Side-chain edits to a nanobody modelled against ribosomal protein uL24

The target was bacterial uL24, a protein of the large ribosomal subunit. Its sequence was: MGKLHIKKGDIVIVNAGESKGLEGKVLEVFPDKQRAVVEGVNMIKKHTKPNAAHPQGGIIEKEAPVHISNLNLKDPKTGKATRIGRKLNSDNNLVRFSKKSGEEIK

The starting nanobody was: QVQLQESGGGLVQAGGSLRLSCAASGRSLINLEFGWFRQAPGTEREFVAAIKAHDGDTYYADSVKGRFTISIDKAKNTVYLQMNSLKPEDTAVYYCAARYGGIKSTEYSYWGQGTQVTVSS

Here is the predicted structure of the unmutated complex.
Amino acid sequence: MGKLHIKKGDIVIVNAGESKGLEGKVLEVFPDKQRAVVEGVNMIKKHTKPNAAHPQGGIIEKEAPVHISNLNLKDPKTGKATRIGRKLNSDNNLVRFSKKSGEEIK
Amino acid sequence: QVQLQESGGGLVQAGGSLRLSCAASGRSLINLEFGWFRQAPGTEREFVAAIKAHDGDTYYADSVKGRFTISIDKAKNTVYLQMNSLKPEDTAVYYCAARYGGIKSTEYSYWGQGTQVTVSS
Repeated sequence: MGKLHIKKGDIVIVNAGESKGLEGKVLEVFPDKQRAVVEGVNMIKKHTKPNAAHPQGGIIEKEAPVHISNLNLKDPKTGKATRIGRKLNSDNNLVRFSKKSGEEIK
Repeated sequence: QVQLQESGGGLVQAGGSLRLSCAASGRSLINLEFGWFRQAPGTEREFVAAIKAHDGDTYYADSVKGRFTISIDKAKNTVYLQMNSLKPEDTAVYYCAARYGGIKSTEYSYWGQGTQVTVSS
């Protein structure tokens, strides 16, 4: 296992659930749990008691992890959700590409 | 995380029109649902209209359907409320609000300071 279809820094679009259609940059991936944290996606509210970072406490919003099966990469040409494949580029390196447009995804 | 600033309020005669603007700044703005709310003195704040930034879906309170139009200019990160055929009962402070999609709360998290709309008879 170990290889995920998405990487930190990718722009992804949610393909299912309450967040379907939302997009964001992958902030962190967890390969062992097949989850990722995506900026602005799967937001939760946490009631926080007073602490050093929030001396008066209150409600903070943060991204909760999302299972990678709910995420597609955003096609760099069309801006729509796409599945990916892998192919050799002109430098003979294995790279990801968008199945929708054929564009390489770095 | 998100800051909202309303503008465009003022005094208008019944039957007239105004366009309110809500300038948004912050991160992940495409994932927000924006709403307009209004509150007259001595009343509870009421929902007026909402728009989802990512797909443009809109929702309206029955009291404003056909008269008000919510829209968004994504390039300017600005939400508009076009208010036509205004009535004295539309007099209120109008607030822009926002929330992220996927939040399991029904409450909006981000609010502007409000802009006064007064409709004279």

The site on the target comprised Glu18 to Glu23 and Glu39 to Lys45, each running from loop into strand, together with the strand residues Glu61 and Glu63. All three complementarity-determining regions (CDRs) of the nanobody reached it. Residues are numbered sequentially along each chain, not by an antibody scheme. Every structure and binding outcome described here was computed, and none was measured in an assay. Each trial edited the incumbent, the best design up to that point, and was compared with it.

The first trial, Ile30Arg in CDR1, left predicted affinity about the same. Isoleucine had packed against the target's Glu23, and arginine kept that contact while adding a salt bridge to it. An exposed ion pair often gains little over hydration of the separate charges, which may explain the lack of benefit. The starting design remained the incumbent.

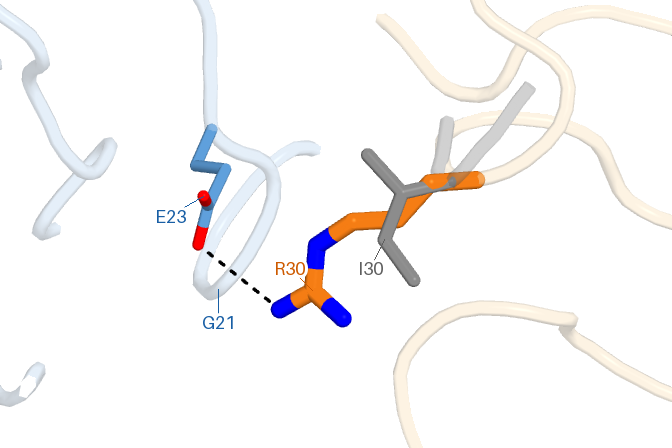
Ile30Arg beside the target's Gly21 and Glu23, with the old side chain in gray, the new one in orange and target residues in blue. Throughout, dashed lines are the polar contacts of just the one model drawn; the text goes by what most predictions agree on, which may be fewer bonds.

With Gly102Asp in CDR3, predicted affinity was higher. Glycine had only grazed the target's Glu18, Ser19 and Met43. Aspartate hydrogen-bonded to Ser19 and to the backbone of Asn42 and Met43, and packed against Ser19, Leu22 and Asn42. A short side chain rich in hydrogen-bond acceptors apparently suited this polar spot, where it could link both stretches of the site. The edit was carried forward.

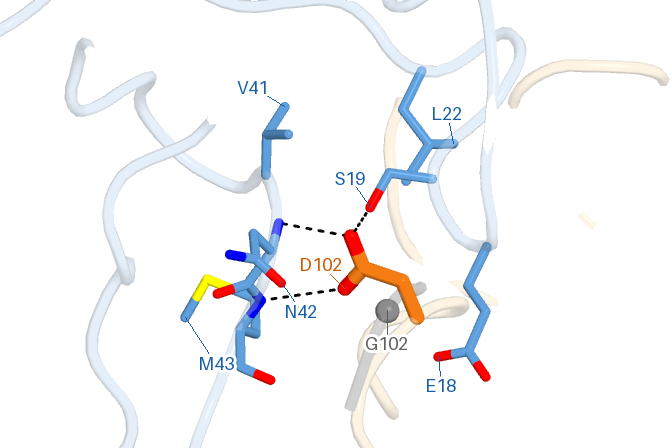
Gly102Asp among the target's Ser19, Leu22, Asn42 and Met43.

Asp102Ala was expected to hurt substantially. The variant could not be placed on the target with confidence, so its contacts were unknown. A methyl group cannot form hydrogen bonds, and the loss of aspartate's polar contacts around the target's Ser19 and Asn42 was a plausible cause. Aspartate was retained.

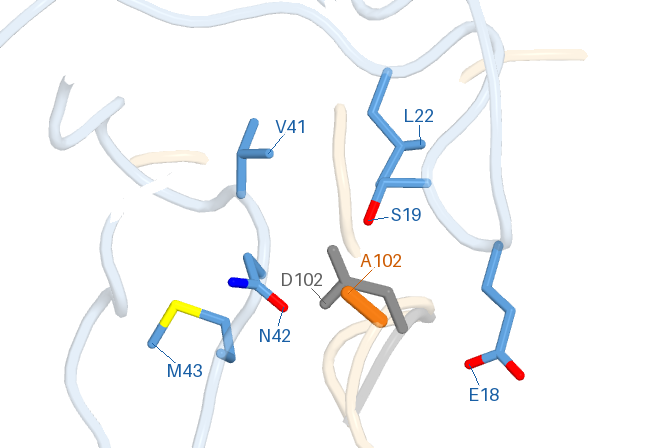
Asp102Ala with the target's Ser19, Leu22, Asn42 and Met43.

Predicted affinity was lower for Asp102Pro, which also lacked a reliable binding geometry. Proline has neither a carboxylate nor a backbone NH, and it restricts the shape of a loop, so it was probably unable to reproduce aspartate's bonds to the target. Nothing in the contacts explained why it cost less than alanine. The incumbent was unchanged.

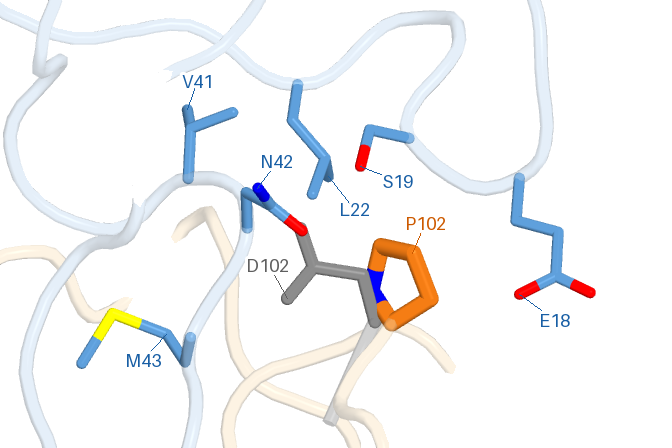
Asp102Pro near the target's Glu18, Ser19, Asn42 and Met43.

Further along CDR3, Ser109His was expected to hurt. Serine had hydrogen-bonded to the target's Glu61, whereas histidine merely lay against it. The small hydroxyl was presumably well placed to donate to the carboxylate, in a geometry that the larger ring could not match. Serine was kept.

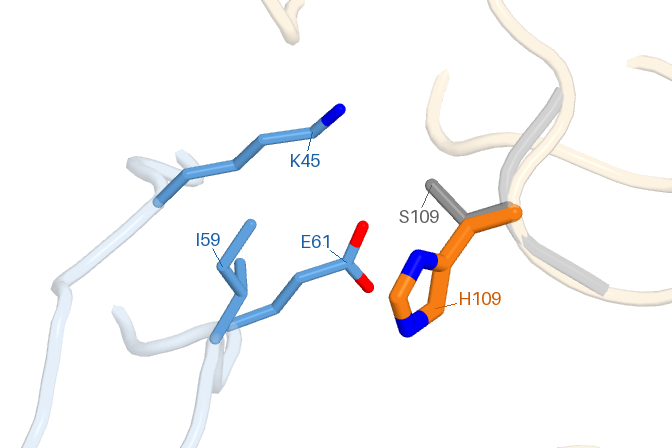
Ser109His with the target's Lys45, Ile59 and Glu61.

Asn31Gln in CDR1 gave much lower predicted affinity. Asparagine had packed on the target's Leu22 and hydrogen-bonded to the backbone of Glu23 and Gly40, but the variant yielded no dependable model of the complex. Glutamine carries the same amide one methylene further out, suggesting that reach mattered as well as chemistry. The edit was discarded.

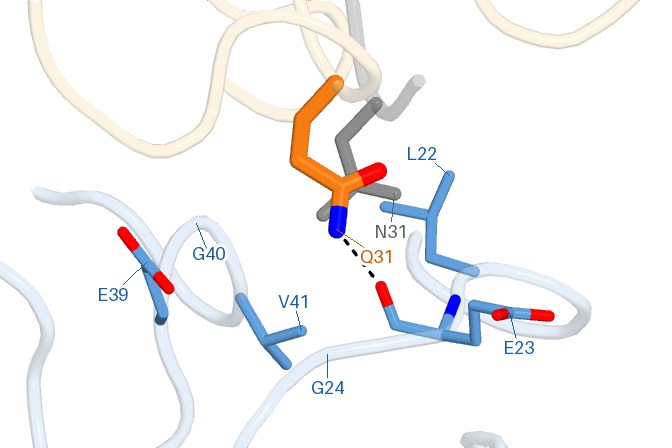
Asn31Gln among the target's Leu22, Glu23, Glu39 and Gly40.

A large drop in predicted affinity followed Tyr100Met in CDR3. Tyrosine had rested on the target's Met43, and with methionine in its place the nanobody's position was uncertain. A flexible chain may have been a poor substitute for a broad, rigid ring, either as a packing surface or as support for the loop. Tyrosine stayed.

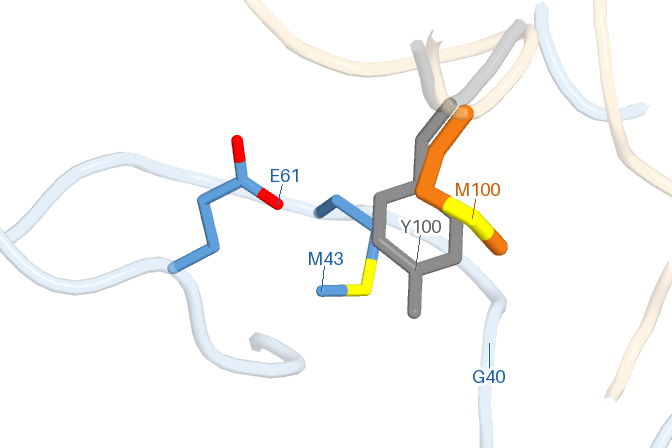
Tyr100Met with the target's Gly40, Met43 and Glu61.

Asn31Phe was expected to hurt badly, and no trustworthy pose emerged for it. Phenylalanine might seem a reasonable partner for the target's Leu22, but it is bulky and offers no polar group to the backbone of Glu23 or Gly40. Together with the glutamine result, this pointed to a need for a compact polar side chain. Asparagine was retained.

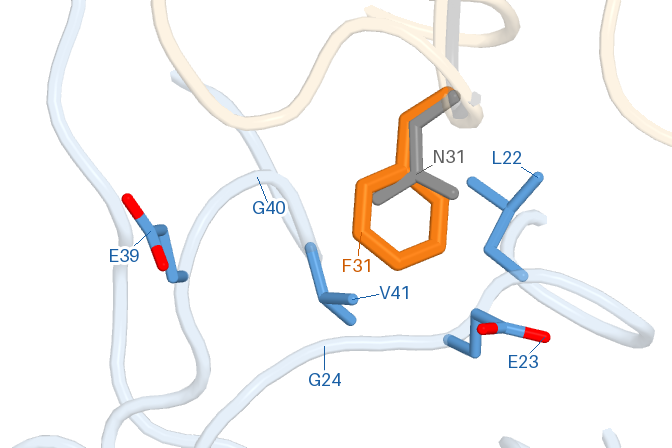
Asn31Phe, laid onto the earlier design's pose, with the target's Leu22, Glu23, Glu39 and Gly40.

Gly101Val in CDR3 was expected to help. Glycine had made no persistent contact, while valine packed against the target's Leu22. The nanobody's Asn31 and Tyr100 also settled onto the target's Gly40, although its Arg27 stopped packing on Glu39 and its Ser28 lost a hydrogen bond to the Gly40 backbone. Covering the leucine with a small branched side chain, and perhaps stiffening the loop, seemed to outweigh those losses. This variant became the incumbent.

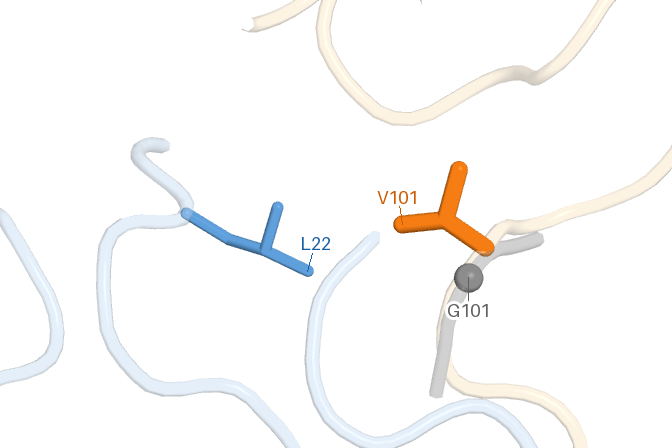
Gly101Val beside the target's Leu22.

Predicted affinity was essentially unchanged by Tyr100Trp. Tryptophan preserved tyrosine's packing on the target's Gly40 and Met43, and added packing and a hydrogen bond with Glu61. Meanwhile, the nanobody's Arg27 lost its salt bridge to the target's Glu39, which may have offset the gain. Given the methionine result, an aromatic ring appeared to be the useful feature here. The incumbent kept its tyrosine.

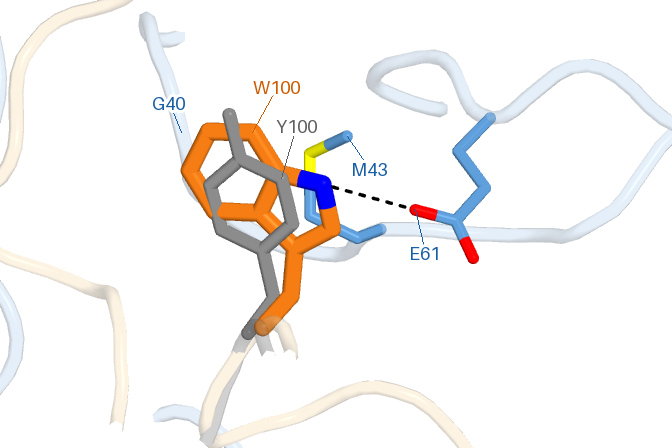
Tyr100Trp with the target's Gly40, Met43 and Glu61.

For Asp102Leu, predicted affinity was far lower, and the modelled complex was too uncertain to interpret. Leucine branches as aspartate does but is wholly nonpolar. A similar outline was apparently insufficient without acceptors for the target's Ser19 and the backbone of Asn42 and Met43. The edit was dropped.

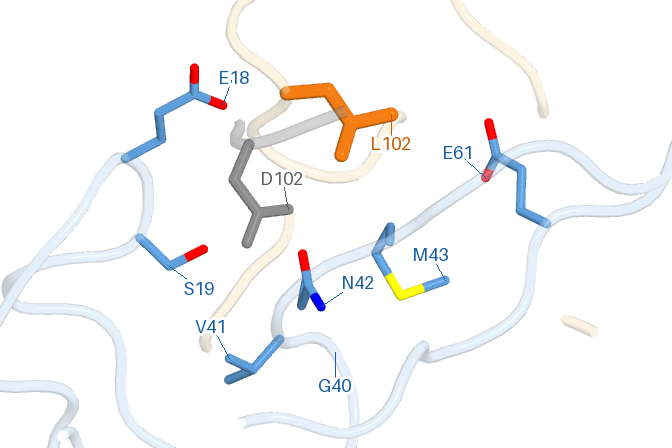
Asp102Leu among the target's Ser19, Asn42 and Met43.

Ile30Gly in CDR1 raised predicted affinity. Isoleucine's packing on the target's Glu23 disappeared, and glycine made no lasting contact of its own. The nanobody's Tyr100 now lay against the target's Glu61, while both its Tyr100 and Asn31 ceased packing on Gly40. These shifts did not clearly explain the gain. Since arginine had been no better than isoleucine, the benefit may have come from less bulk or a more flexible CDR1. The edit was carried forward.

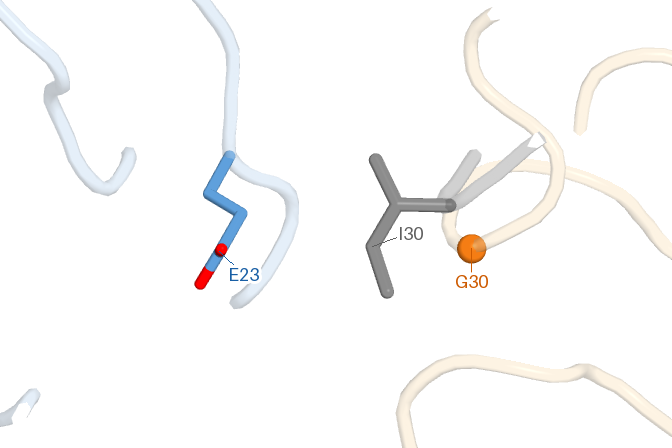
Ile30Gly beside the target's Glu23.

Asn31Gln was tried again, now on the incumbent carrying Ile30Gly/Gly101Val/Gly102Asp, and was expected to hurt severely. This time its contacts could be read. Glutamine kept the hydrogen bond to the backbone of the target's Glu23, but bonded to the backbone of Glu39 in place of Gly40, and packed on Gly40 in place of Leu22. The longer side chain seemed to overshoot the position that asparagine occupied, and its alternative bonds did not compensate. Asparagine stayed.

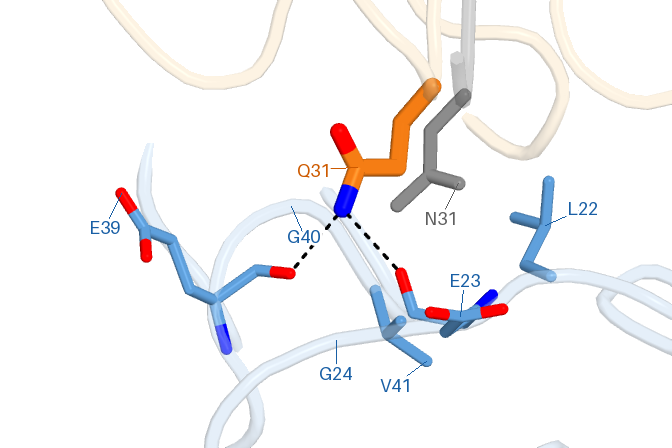
Asn31Gln with the target's Leu22, Glu23, Glu39 and Gly40.

Asp102Tyr sharply lowered predicted affinity. Tyrosine hydrogen-bonded to the backbone of the target's Asn42, Met43 and Ile44 and packed on Asn42 and Met43, but gave up aspartate's contacts with Ser19 and Leu22. The nanobody's neighbouring Ile103 also lost its packing on the target's Ile44. Backbone bonding alone therefore seemed inadequate, and the large ring may have disturbed the adjacent packing. Aspartate was kept.

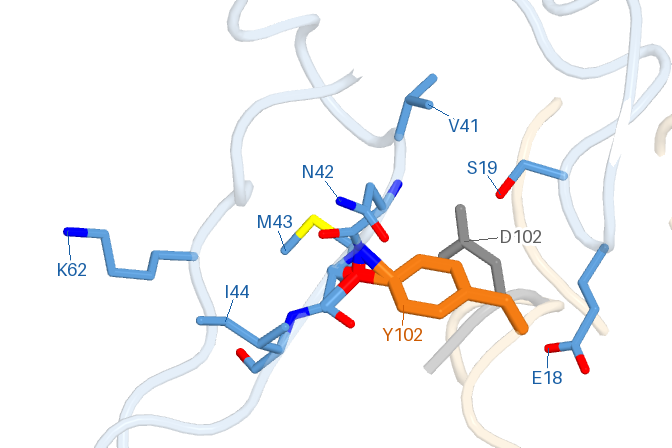
Asp102Tyr with the target's Ser19, Asn42, Met43 and Ile44.

Predicted affinity was also much lower with Asp102Arg, for which no convincing placement on the target was found. The target's Glu18 lay nearby, but a positive charge brought no evident benefit. Arginine is long and its side chain donates hydrogen bonds, whereas the results at this position suggested a need for a short acceptor. The incumbent stood.

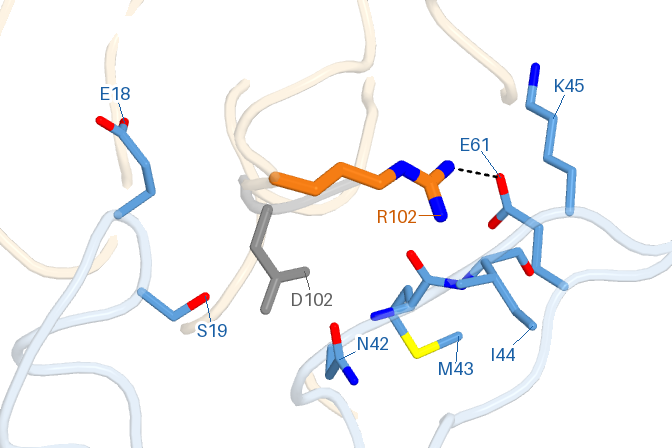
Asp102Arg near the target's Glu18, Ser19, Asn42 and Met43.

In CDR2, His54Thr was expected to hurt. Histidine had packed against the target's Gly21 and Leu22, while threonine made only a glancing contact with Leu22. Glycine leaves its backbone exposed for a flat ring to lie against, and threonine was probably too short to cover that surface. Histidine was retained.

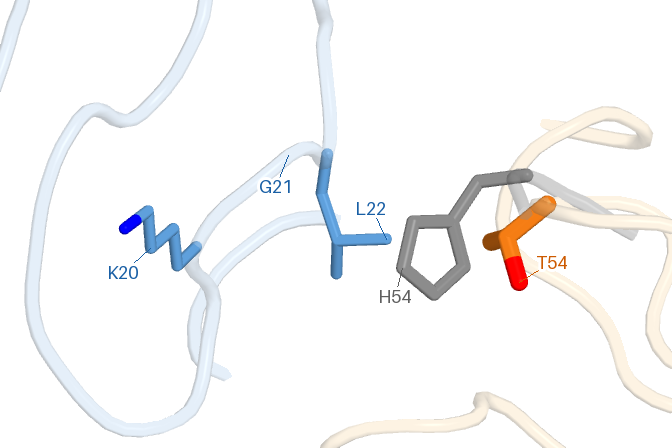
His54Thr with the target's Lys20, Gly21 and Leu22.

Ile103Gln in CDR3 lowered predicted affinity. In the incumbent, isoleucine packed against the target's Met43, Ile44, Lys45 and Glu61. Glutamine kept only the packing on Lys45 and formed a hydrogen bond to Glu61, while the nanobody's framework residue Gln1 lost its bond to the Glu61 backbone. The patch seemed to favour broad nonpolar contact, which even charged residues can supply through their aliphatic stems. The edit was not adopted.

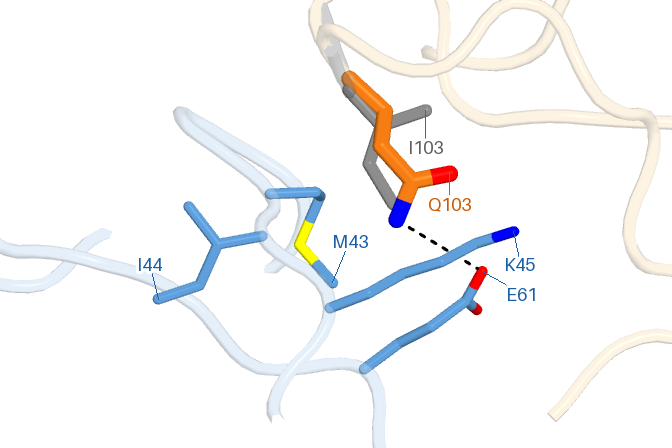
Ile103Gln with the target's Met43, Ile44, Lys45 and Glu61.

Val101Thr in CDR3 was expected to make little difference. Threonine packed on the target's Leu22 as valine had. The two side chains have nearly the same branched shape, so the advantage of valine over glycine probably owed more to shape than to strict hydrophobicity. Valine remained in the incumbent.

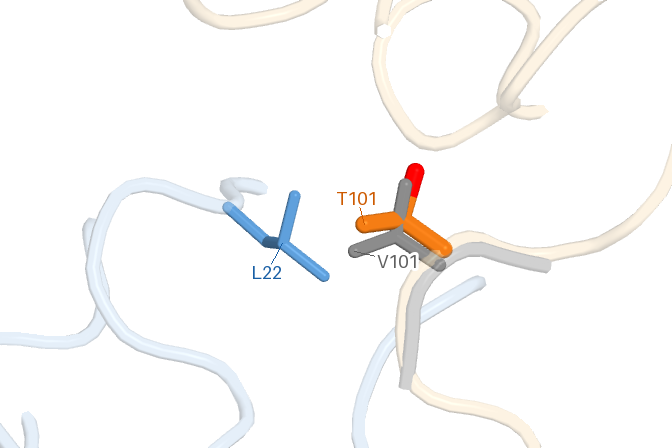
Val101Thr beside the target's Leu22.

The best design overall carried Ile30Gly/Gly101Val/Gly102Asp. Its predicted affinity was much higher than that of the starting nanobody, although confidence in the modelled interface was only moderate. Its sequence was: QVQLQESGGGLVQAGGSLRLSCAASGRSLGNLEFGWFRQAPGTEREFVAAIKAHDGDTYYADSVKGRFTISIDKAKNTVYLQMNSLKPEDTAVYYCAARYVDIKSTEYSYWGQGTQVTVSS

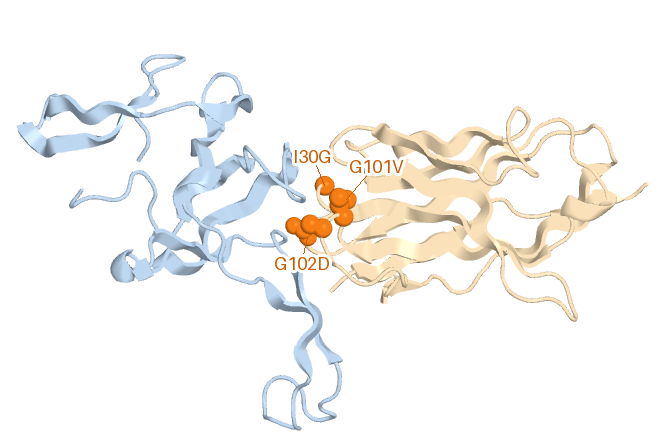
The final complex, with the target in pale blue, the nanobody in pale orange and the side chains that differ from the start as orange spheres.

Taken together, the predictions favoured short polar side chains where the nanobody met the target's backbone. Asp102 bonded to the target's Ser19 and the backbone of Asn42 and Met43, and Asn31 to the backbone of Glu23 and Gly40. Every replacement tried for either residue was expected to hurt, most of them heavily.

Around these anchors, the predictions favoured well-fitted packing. The nanobody did best with an aromatic ring at position 100 over the target's Met43, a small branched residue at 101 against Leu22, nonpolar Ile103 across Met43 to Lys45, and the His54 ring over Gly21 and Leu22. Its Ser109 was preferred to histidine as a partner for the target's Glu61, and glycine was preferred to isoleucine at position 30. The final model also had the nanobody's Arg27 salt-bridged to the target's Glu39 and Glu63, its Ser105 against Lys45, and its Tyr110 and Gln1 bonded to Glu61, but no trial tested these positions.

The predictions argued against longer or nonpolar side chains at nanobody positions 31 and 102, against losing the rings at 54 and 100, and against trading the packing at 103 for a polar contact. New bonds to the target's glutamates, from Arg30, Trp100 or Gln103, brought no net predicted gain.